Fitting a helical minibinder to a mannose-6-phosphate isomerase family domain

The surface this binder covers is a stretch of beta strands and adjoining loops, with aliphatic and aromatic side chains lying among charged ones. It belongs to a mannose-6-phosphate isomerase type II C-terminal domain-containing protein from the Parcubacteria group. The 94-residue minibinder lays its first two helices against it. Every structure and outcome here is a computed prediction, unconfirmed by experiment.

Target sequence: MEHEIKKETRPWGEFVQYVFNEKCTVKIITVKKGEELSLQSHENRDELWVAIDNDLKVELDGREIFPKREDIVFIPRKSKHRLSAPNKKGRILEVSFGDFDEKDEIRYEDKYGRK

Starting binder sequence: SEEEEEKEAGKILPRALVKFAEAKLGGDSKKILENLAQLSNIARAAAKFKEKDLTLKVIDLIDKRLDSVKDEKNGKEVVEKSRKILDEARKKLQ

Co-folded model of the target and the binder:
Amino acid sequence: MEHEIKKETRPWGEFVQYVFNEKCTVKIITVKKGEELSLQSHENRDELWVAIDNDLKVELDGREIFPKREDIVFIPRKSKHRLSAPNKKGRILEVSFGDFDEKDEIRYEDKYGRK
Amino acid sequence: SEEEEEKEAGKILPRALVKFAEAKLGGDSKKILENLAQLSNIARAAAKFKEKDLTLKVIDLIDKRLDSVKDEKNGKEVVEKSRKILDEARKKLQ
Repeated sequence: MEHEIKKETRPWGEFVQYVFNEKCTVKIITVKKGEELSLQSHENRDELWVAIDNDLKVELDGREIFPKREDIVFIPRKSKHRLSAPNKKGRILEVSFGDFDEKDEIRYEDKYGRK
Repeated sequence: SEEEEEKEAGKILPRALVKFAEAKLGGDSKKILENLAQLSNIARAAAKFKEKDLTLKVIDLIDKRLDSVKDEKNGKEVVEKSRKILDEARKKLQ
């Protein structure tokens, strides 16, 4: 159990984790203008994405979704998904259900070459 | 700032919770127990952001729906666990 807010930096931006593994994990993810997260899936968790800003792009199982502020996108486990900010810096609130574990992540495409 | 982002999350998460509840509480009966458990966990998370009015409203909606599932297979366990979670959420909002 985590008692403090954690911030982590990535090439595409950053996230701030507010809740960790209290049967869900809550983060705000910030993506820099023109950047994108890995195209990925998770075997053992569903996620709820809530757009904080407009102009985000969400890829989900081959579809493109452009949520408006406060729109929700439900990401079932095993679904391929990617968040990007093609026009300007953008934020999403992510709720992951179950135990968050980065080892549960499968990356299919990564602009930054990460393993 | 981080304080402004936390306030923003605290406003948005309860509103998203309403939309998620509408989609999940009225739908697929085969997944209703999982949906209620997920909703209860999100409500507790939303309570940490201190948005009181809307979060309490959704907590009440979840509570009312829990009574309707107590006779389902494993329903009593889900109801008991979910109500403890919702009680924790209410205490954080006091």

Each trial makes substitutions in the parent sequence, meaning the best binder so far, and is compared with it.

The first trial combines Glu6→Asp and Gln38→Asn. In helix 1, binder Glu6 rests against target Tyr18; in helix 2, binder Gln38 hydrogen-bonds to target Asp46 and touches target Phe97. The variant looks like a worse binder in the prediction, so the parent stands. Both shortened side chains keep their aromatic neighbours, but the hydrogen bond disappears, as does a salt bridge between binder Glu5 and target Arg91. Reduced reach may be responsible, though neither substitution is tested alone.

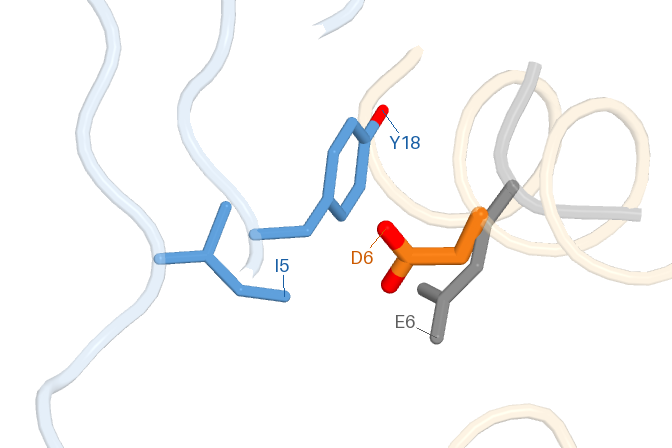
Glu6→Asp beside target Ile5 and Tyr18, with the old side chain gray, the new one orange and target residues blue. The close-ups each come from a single predicted structure, whose polar contacts are dashed; the text counts only contacts that most of the models share.

The next trial pairs Ala9→Val with Arg44→Asn. Binder Ala9 touches target Ile28, and binder Arg44, in helix 2, hydrogen-bonds to the backbone of target Glu22. Once these substitutions are made, the binder is expected to grip more tightly, and both enter the parent sequence. Binder Asn44 has no lasting partner, whereas Val9 meets target Tyr18, Ile28 and Leu93. Nearby, binder Glu5 gains a hydrogen bond to target Tyr18 and contact with target Ile28, and binder Glu8 pairs with target Arg91. Valine plausibly fills hydrophobic space that alanine leaves open, although the gain belongs to the pair.

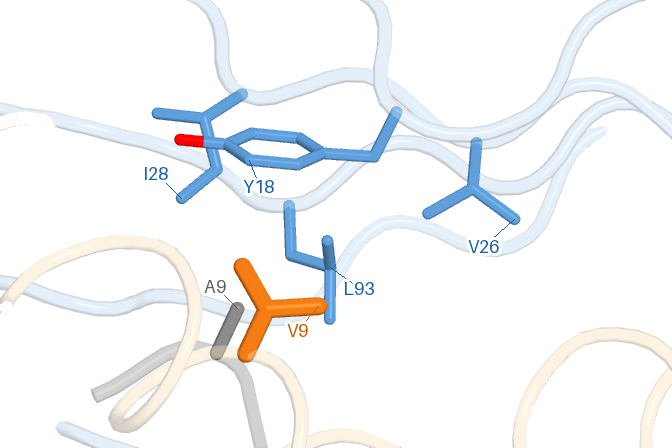
Ala9→Val among target Tyr18, Val26, Ile28 and Leu93.

Phe20→Thr changes a helix 1 residue that lies against target Leu48, Ile72, Phe74 and Phe97. For this variant, predicted association is disfavored relative to the parent, which is retained. Threonine only grazes target Leu48 and Ile72, and binder Glu5 and Glu6 also lose contacts farther along the helix. A small polar side chain probably cannot cover this broad hydrophobic patch as the ring does.

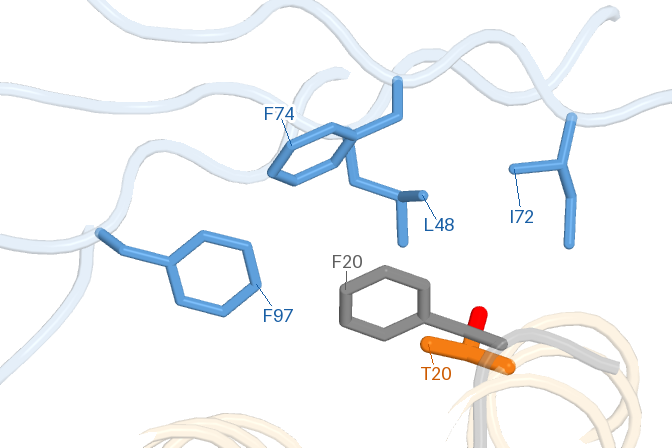
Phe20→Thr facing target Leu48, Ile72, Phe74 and Phe97.

Gln38→Arg replaces a glutamine that, in the current parent, touches target Phe97. The computed verdict is a gain, and arginine is carried forward. It keeps that contact and forms a salt bridge with target Asp46, while binder Lys19 settles against target Ile72. Arginine seems suited to this spot because its long stem can lie on a ring while its charged tip meets a carboxylate. That apparently outweighs the nearby positive charge of target Arg77.

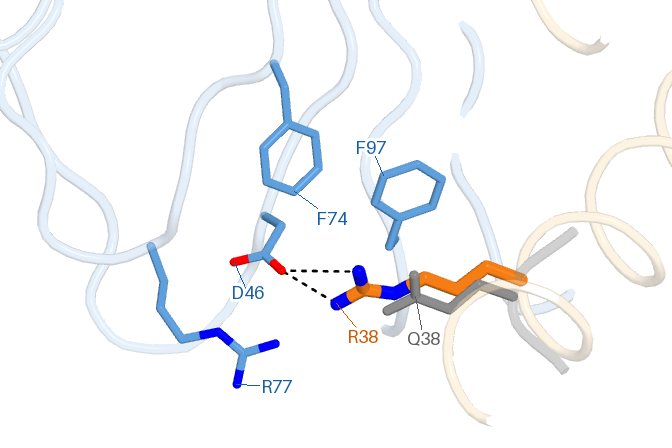
Gln38→Arg with target Asp46, Phe74, Arg77 and Phe97.

Leu13→Asn and Arg15→Lys come together in helix 1, where the leucine contacts target Leu93 and the arginine forms a salt bridge with target Glu70. The variant is one to drop, as it is predicted to bind far worse. It cannot be placed reliably on the target, so its contacts are unknown. Lysine preserves the charge, which makes a polar amide on a hydrophobic surface the likelier cause, though unproven.

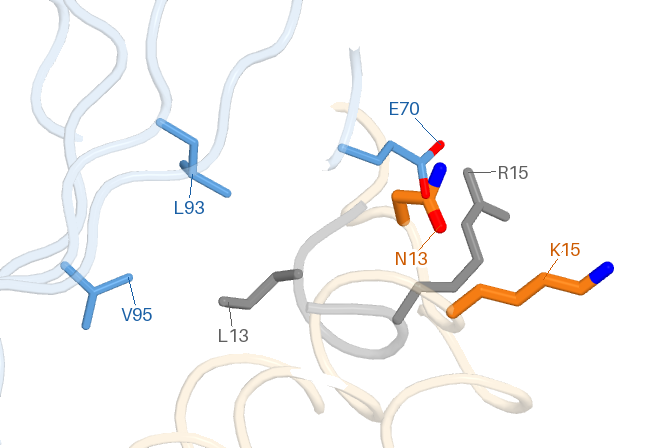
Leu13→Asn and Arg15→Lys, laid onto the parent's pose, near target Glu70, Leu93 and Val95.

The next substitutions are Lys24→Thr and Ile42→Gly. Binder Lys24, in helix 1, leans on target Phe74, and binder Ile42, in helix 2, on target Val95 and Phe97. The modelled variant looks like a better binder and becomes the parent. The threonine makes no steady contact, and the glycine merely brushes target Cys24 and Phe97. Binder Phe20 trades target Phe97 for Ile72, while binder Arg38 shifts its packing from target Asp46 to Phe74 but keeps its salt bridge. These contacts do not readily explain the gain; removing bulk may let the helices seat more comfortably.

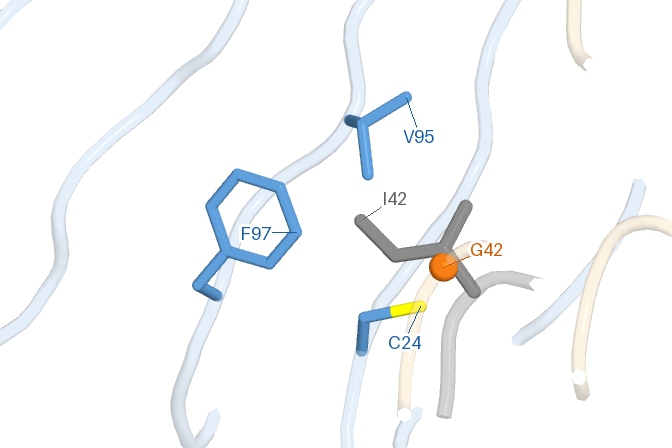
Ile42→Gly opposite target Cys24, Val95 and Phe97.

Lys30→Pro alters a helix 2 residue with no persistent target partner. With proline in place, the binder is expected to grip about as tightly as the parent, which stays unchanged. Proline also makes no steady contact. It often disrupts helices, but may be tolerated this early in one.

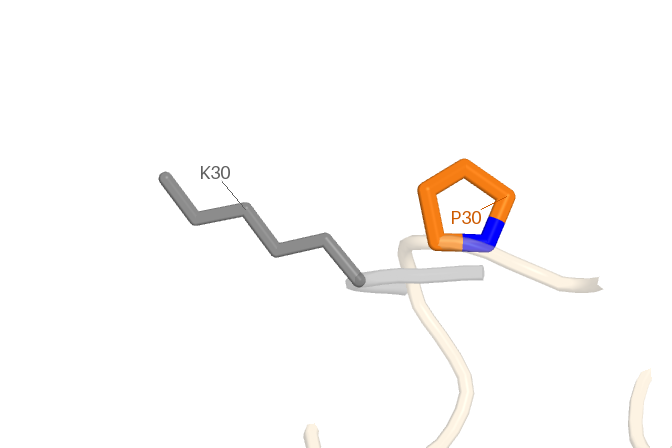
Lys30→Pro, with no target residue near enough to draw.

Arg83→Lys lies in helix 4, where the arginine is clear of the target. Predicted association is on par with the parent, and the substitution is not adopted. Lysine likewise stays clear, although binder Ile12 loses contact with target Glu70. Exchanging like charges away from the interface presumably matters little.

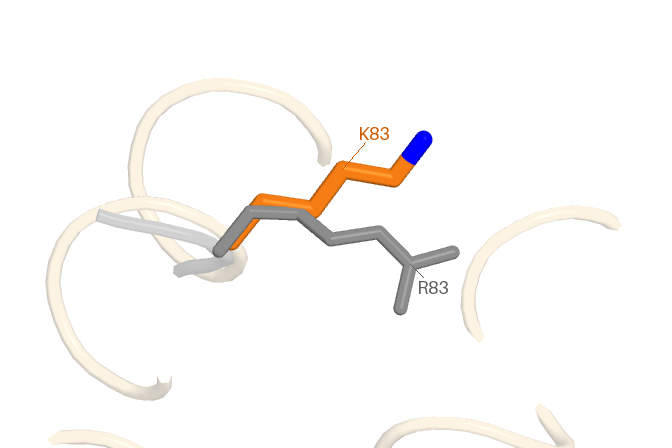
Arg83→Lys, with no target residue within drawing range.

Glu5→Lys is tried with Ile12→Asn. Binder Glu5 touches target Tyr18 and Ile28, hydrogen-bonds to that tyrosine and pairs with target Arg91; binder Ile12 rests on target Ile52 and Glu70. The computed verdict is a large loss, and the parent stands. No dependable bound arrangement emerges. Lysine could repel target Arg91, and asparagine gives up hydrophobic surface, so either or both may be responsible.

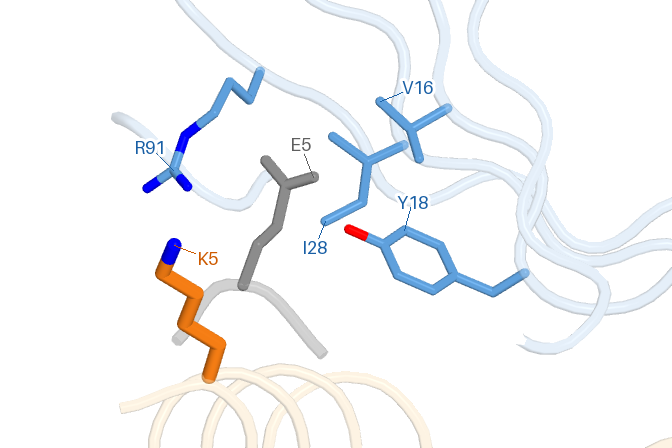
Glu5→Lys, laid onto the parent's pose, near target Val16, Tyr18, Ile28 and Arg91.

Glu5→Asn and Glu8→Gln neutralize the same glutamate and its helical neighbour, which forms salt bridges with target Arg69 and Arg91. The prediction shows no real gain or loss, and the parent is kept. Both amides hydrogen-bond to target Arg91, the asparagine still touches target Ile28, and binder Ile12 moves from target Glu70 to Val50. Negative charge thus appears dispensable here if hydrogen bonding remains. The preceding loss more likely arose from introducing lysine or from replacing binder Ile12.

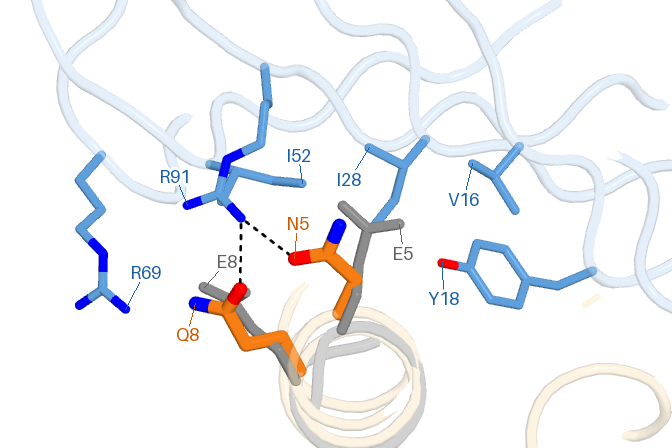
Glu5→Asn and Glu8→Gln with target Val16, Tyr18, Ile28, Ile52, Arg69 and Arg91.

Val9→Glu accompanies Leu17→Phe in helix 1. The valine nestles among target Tyr18, Ile28 and Leu93, while the leucine only skims target Leu48. The variant looks like a far worse binder in the prediction and is set aside. Its position on the target is too uncertain to assign contacts. Burying a carboxylate where alanine and valine fit is probably costly, though the added ring might also crowd the interface.

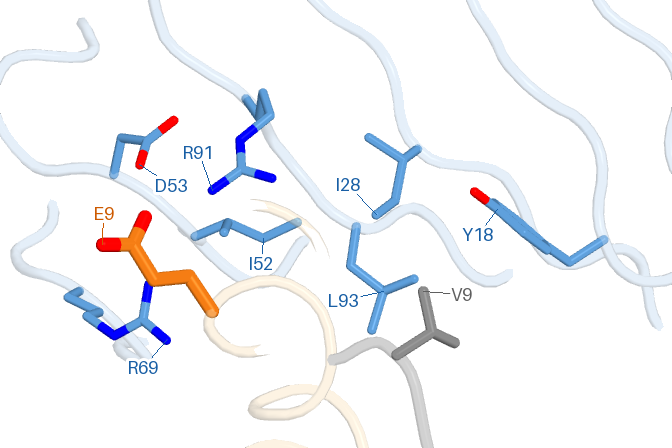
Val9→Glu, laid onto the parent's pose, among target Tyr18, Ile28, Ile52, Asp53, Arg69, Arg91 and Leu93.

Ala16→Trp and Gly42→Leu enlarge a residue on each contacting helix. The alanine sits on target Val50, and the glycine lightly touches target Cys24 and Phe97. Once both are replaced, the binder is expected to grip far more loosely, so the parent remains. No trustworthy complex is obtained. Crowding is a reasonable inference, particularly from tryptophan, since earlier parents accommodate isoleucine at binder position 42.

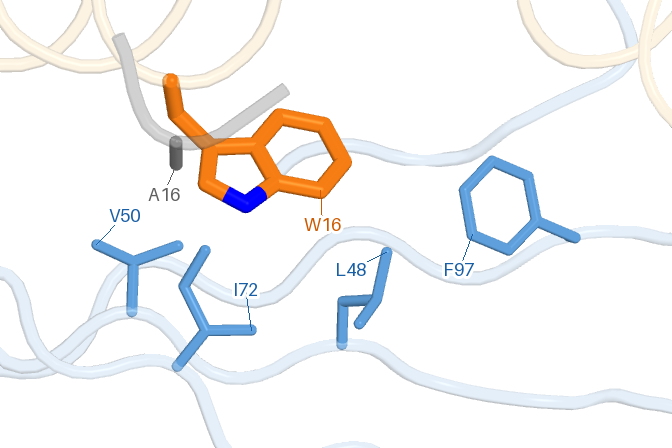
Ala16→Trp near target Leu48, Val50, Ile72 and Phe97.

Glu2→Met and Glu6→Gln change the start of helix 1. Binder Glu2 grazes target Ile5, Lys7 and Tyr18, and binder Glu6 lies against that tyrosine. Modelled association is on par with the parent, so neither is carried forward. Methionine lies against target Ile5, Val16 and Tyr18, and glutamine preserves the tyrosine contact. Extra packing at a helix end may be too mobile or exposed to help.

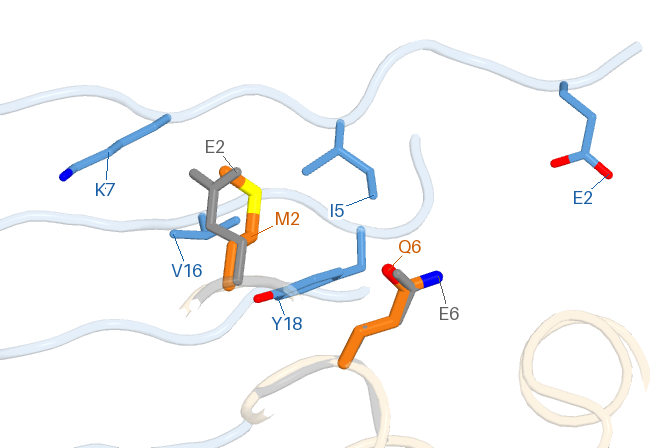
Binder Glu2→Met and Glu6→Gln beside the target's Glu2, Ile5, Lys7, Val16 and Tyr18.

Phe20→Ile is combined with Arg38→Met. The phenylalanine covers target Leu48, Ile72 and Phe74; the arginine pairs with target Asp46 and lies along target Phe74 and Phe97. The computed verdict is a loss, leaving the parent in place. Isoleucine keeps the aliphatic contacts but misses target Phe74, and methionine keeps the aromatic contacts but cannot form the salt bridge. Binder Ala45 also parts from target Val19. Together with the earlier single substitutions, this suggests that the ring and the charge each contribute.

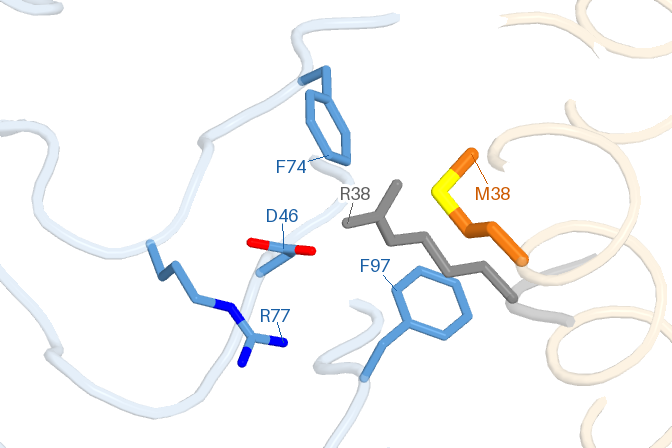
Arg38→Met with target Asp46, Phe74, Arg77 and Phe97.

Phe49→Asn is paired with Lys92→Phe. Binder Phe49, in helix 2, rests on target Tyr18 and Val19, and binder Lys92, in helix 4, just reaches target Glu22. This variant is dropped, being predicted to bind far worse. Asparagine scarcely reaches the old partners, the new phenylalanine finds no steady one, and binder Glu5 loses its links to target Tyr18 and Arg91. The ring at binder position 49 probably supports this end of the interface, though its effect is not isolated.

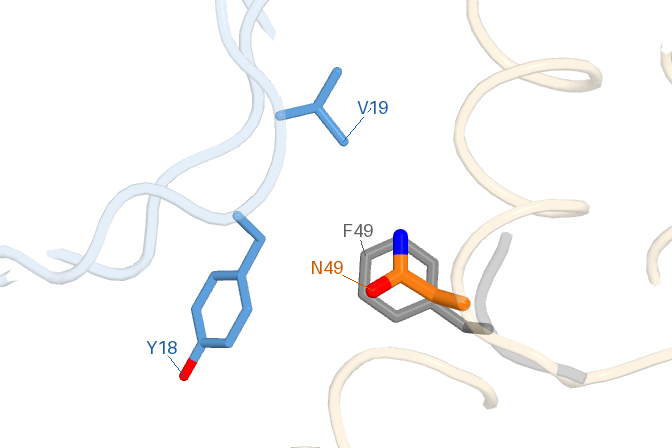
Phe49→Asn beside target Tyr18 and Val19.

Ala45→Thr changes a helix 2 residue that touches target Val19. The variant looks like a better binder in the prediction and becomes the parent. Threonine keeps that contact, adds target Cys24, and hydrogen-bonds to the backbone of target Glu22 and Cys24. Binder Asn44 and Lys48 now touch target Lys23 and Val19, respectively. Threonine likely suits this junction of strand and loop because it offers both a methyl group for packing and a hydroxyl for exposed backbone.

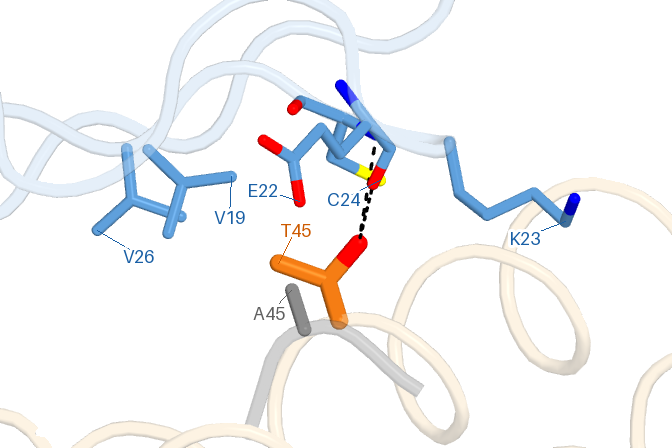
Ala45→Thr with target Val19, Glu22, Lys23, Cys24 and Val26.

This variant is the best overall and is predicted, with a confidently modelled interface, to bind far better than the starting design. It carries Ala9→Val, Lys24→Thr, Gln38→Arg, Ile42→Gly, Arg44→Asn and Ala45→Thr.

Final binder sequence: SEEEEEKEVGKILPRALVKFAEATLGGDSKKILENLARLSNGANTAAKFKEKDLTLKVIDLIDKRLDSVKDEKNGKEVVEKSRKILDEARKKLQ

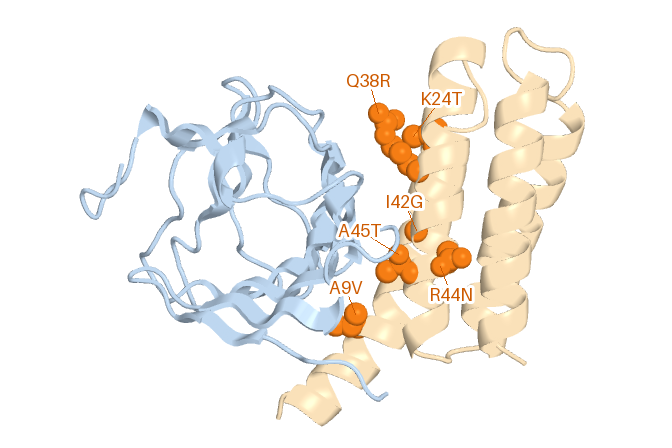
The final complex, with the target pale blue, the binder pale orange and side chains that differ from the start as orange spheres.

Against this target, the predictions favor a hydrophobic stripe along binder helix 1: valine at position 9, aliphatic residues at 12 and 13, a small residue at 16, and phenylalanine at 20 over target Leu48, Ile72, Phe74 and Phe97. On binder helix 2 they favor arginine at 38 to meet target Asp46, little bulk at 42, threonine at 45 to engage the loop backbone, and phenylalanine at 49 against target Tyr18 and Val19. The evidence is cleanest for binder positions 20, 38 and 45, which are changed alone; the rest comes from paired substitutions. Binder positions 5 and 8 accept acids or amides facing target Arg91. The predictions disfavor variants that put polar or charged groups in the hydrophobic stripe, remove either interface phenylalanine, or enlarge positions 16 and 42 together, and they suggest caution with a positive charge at position 5.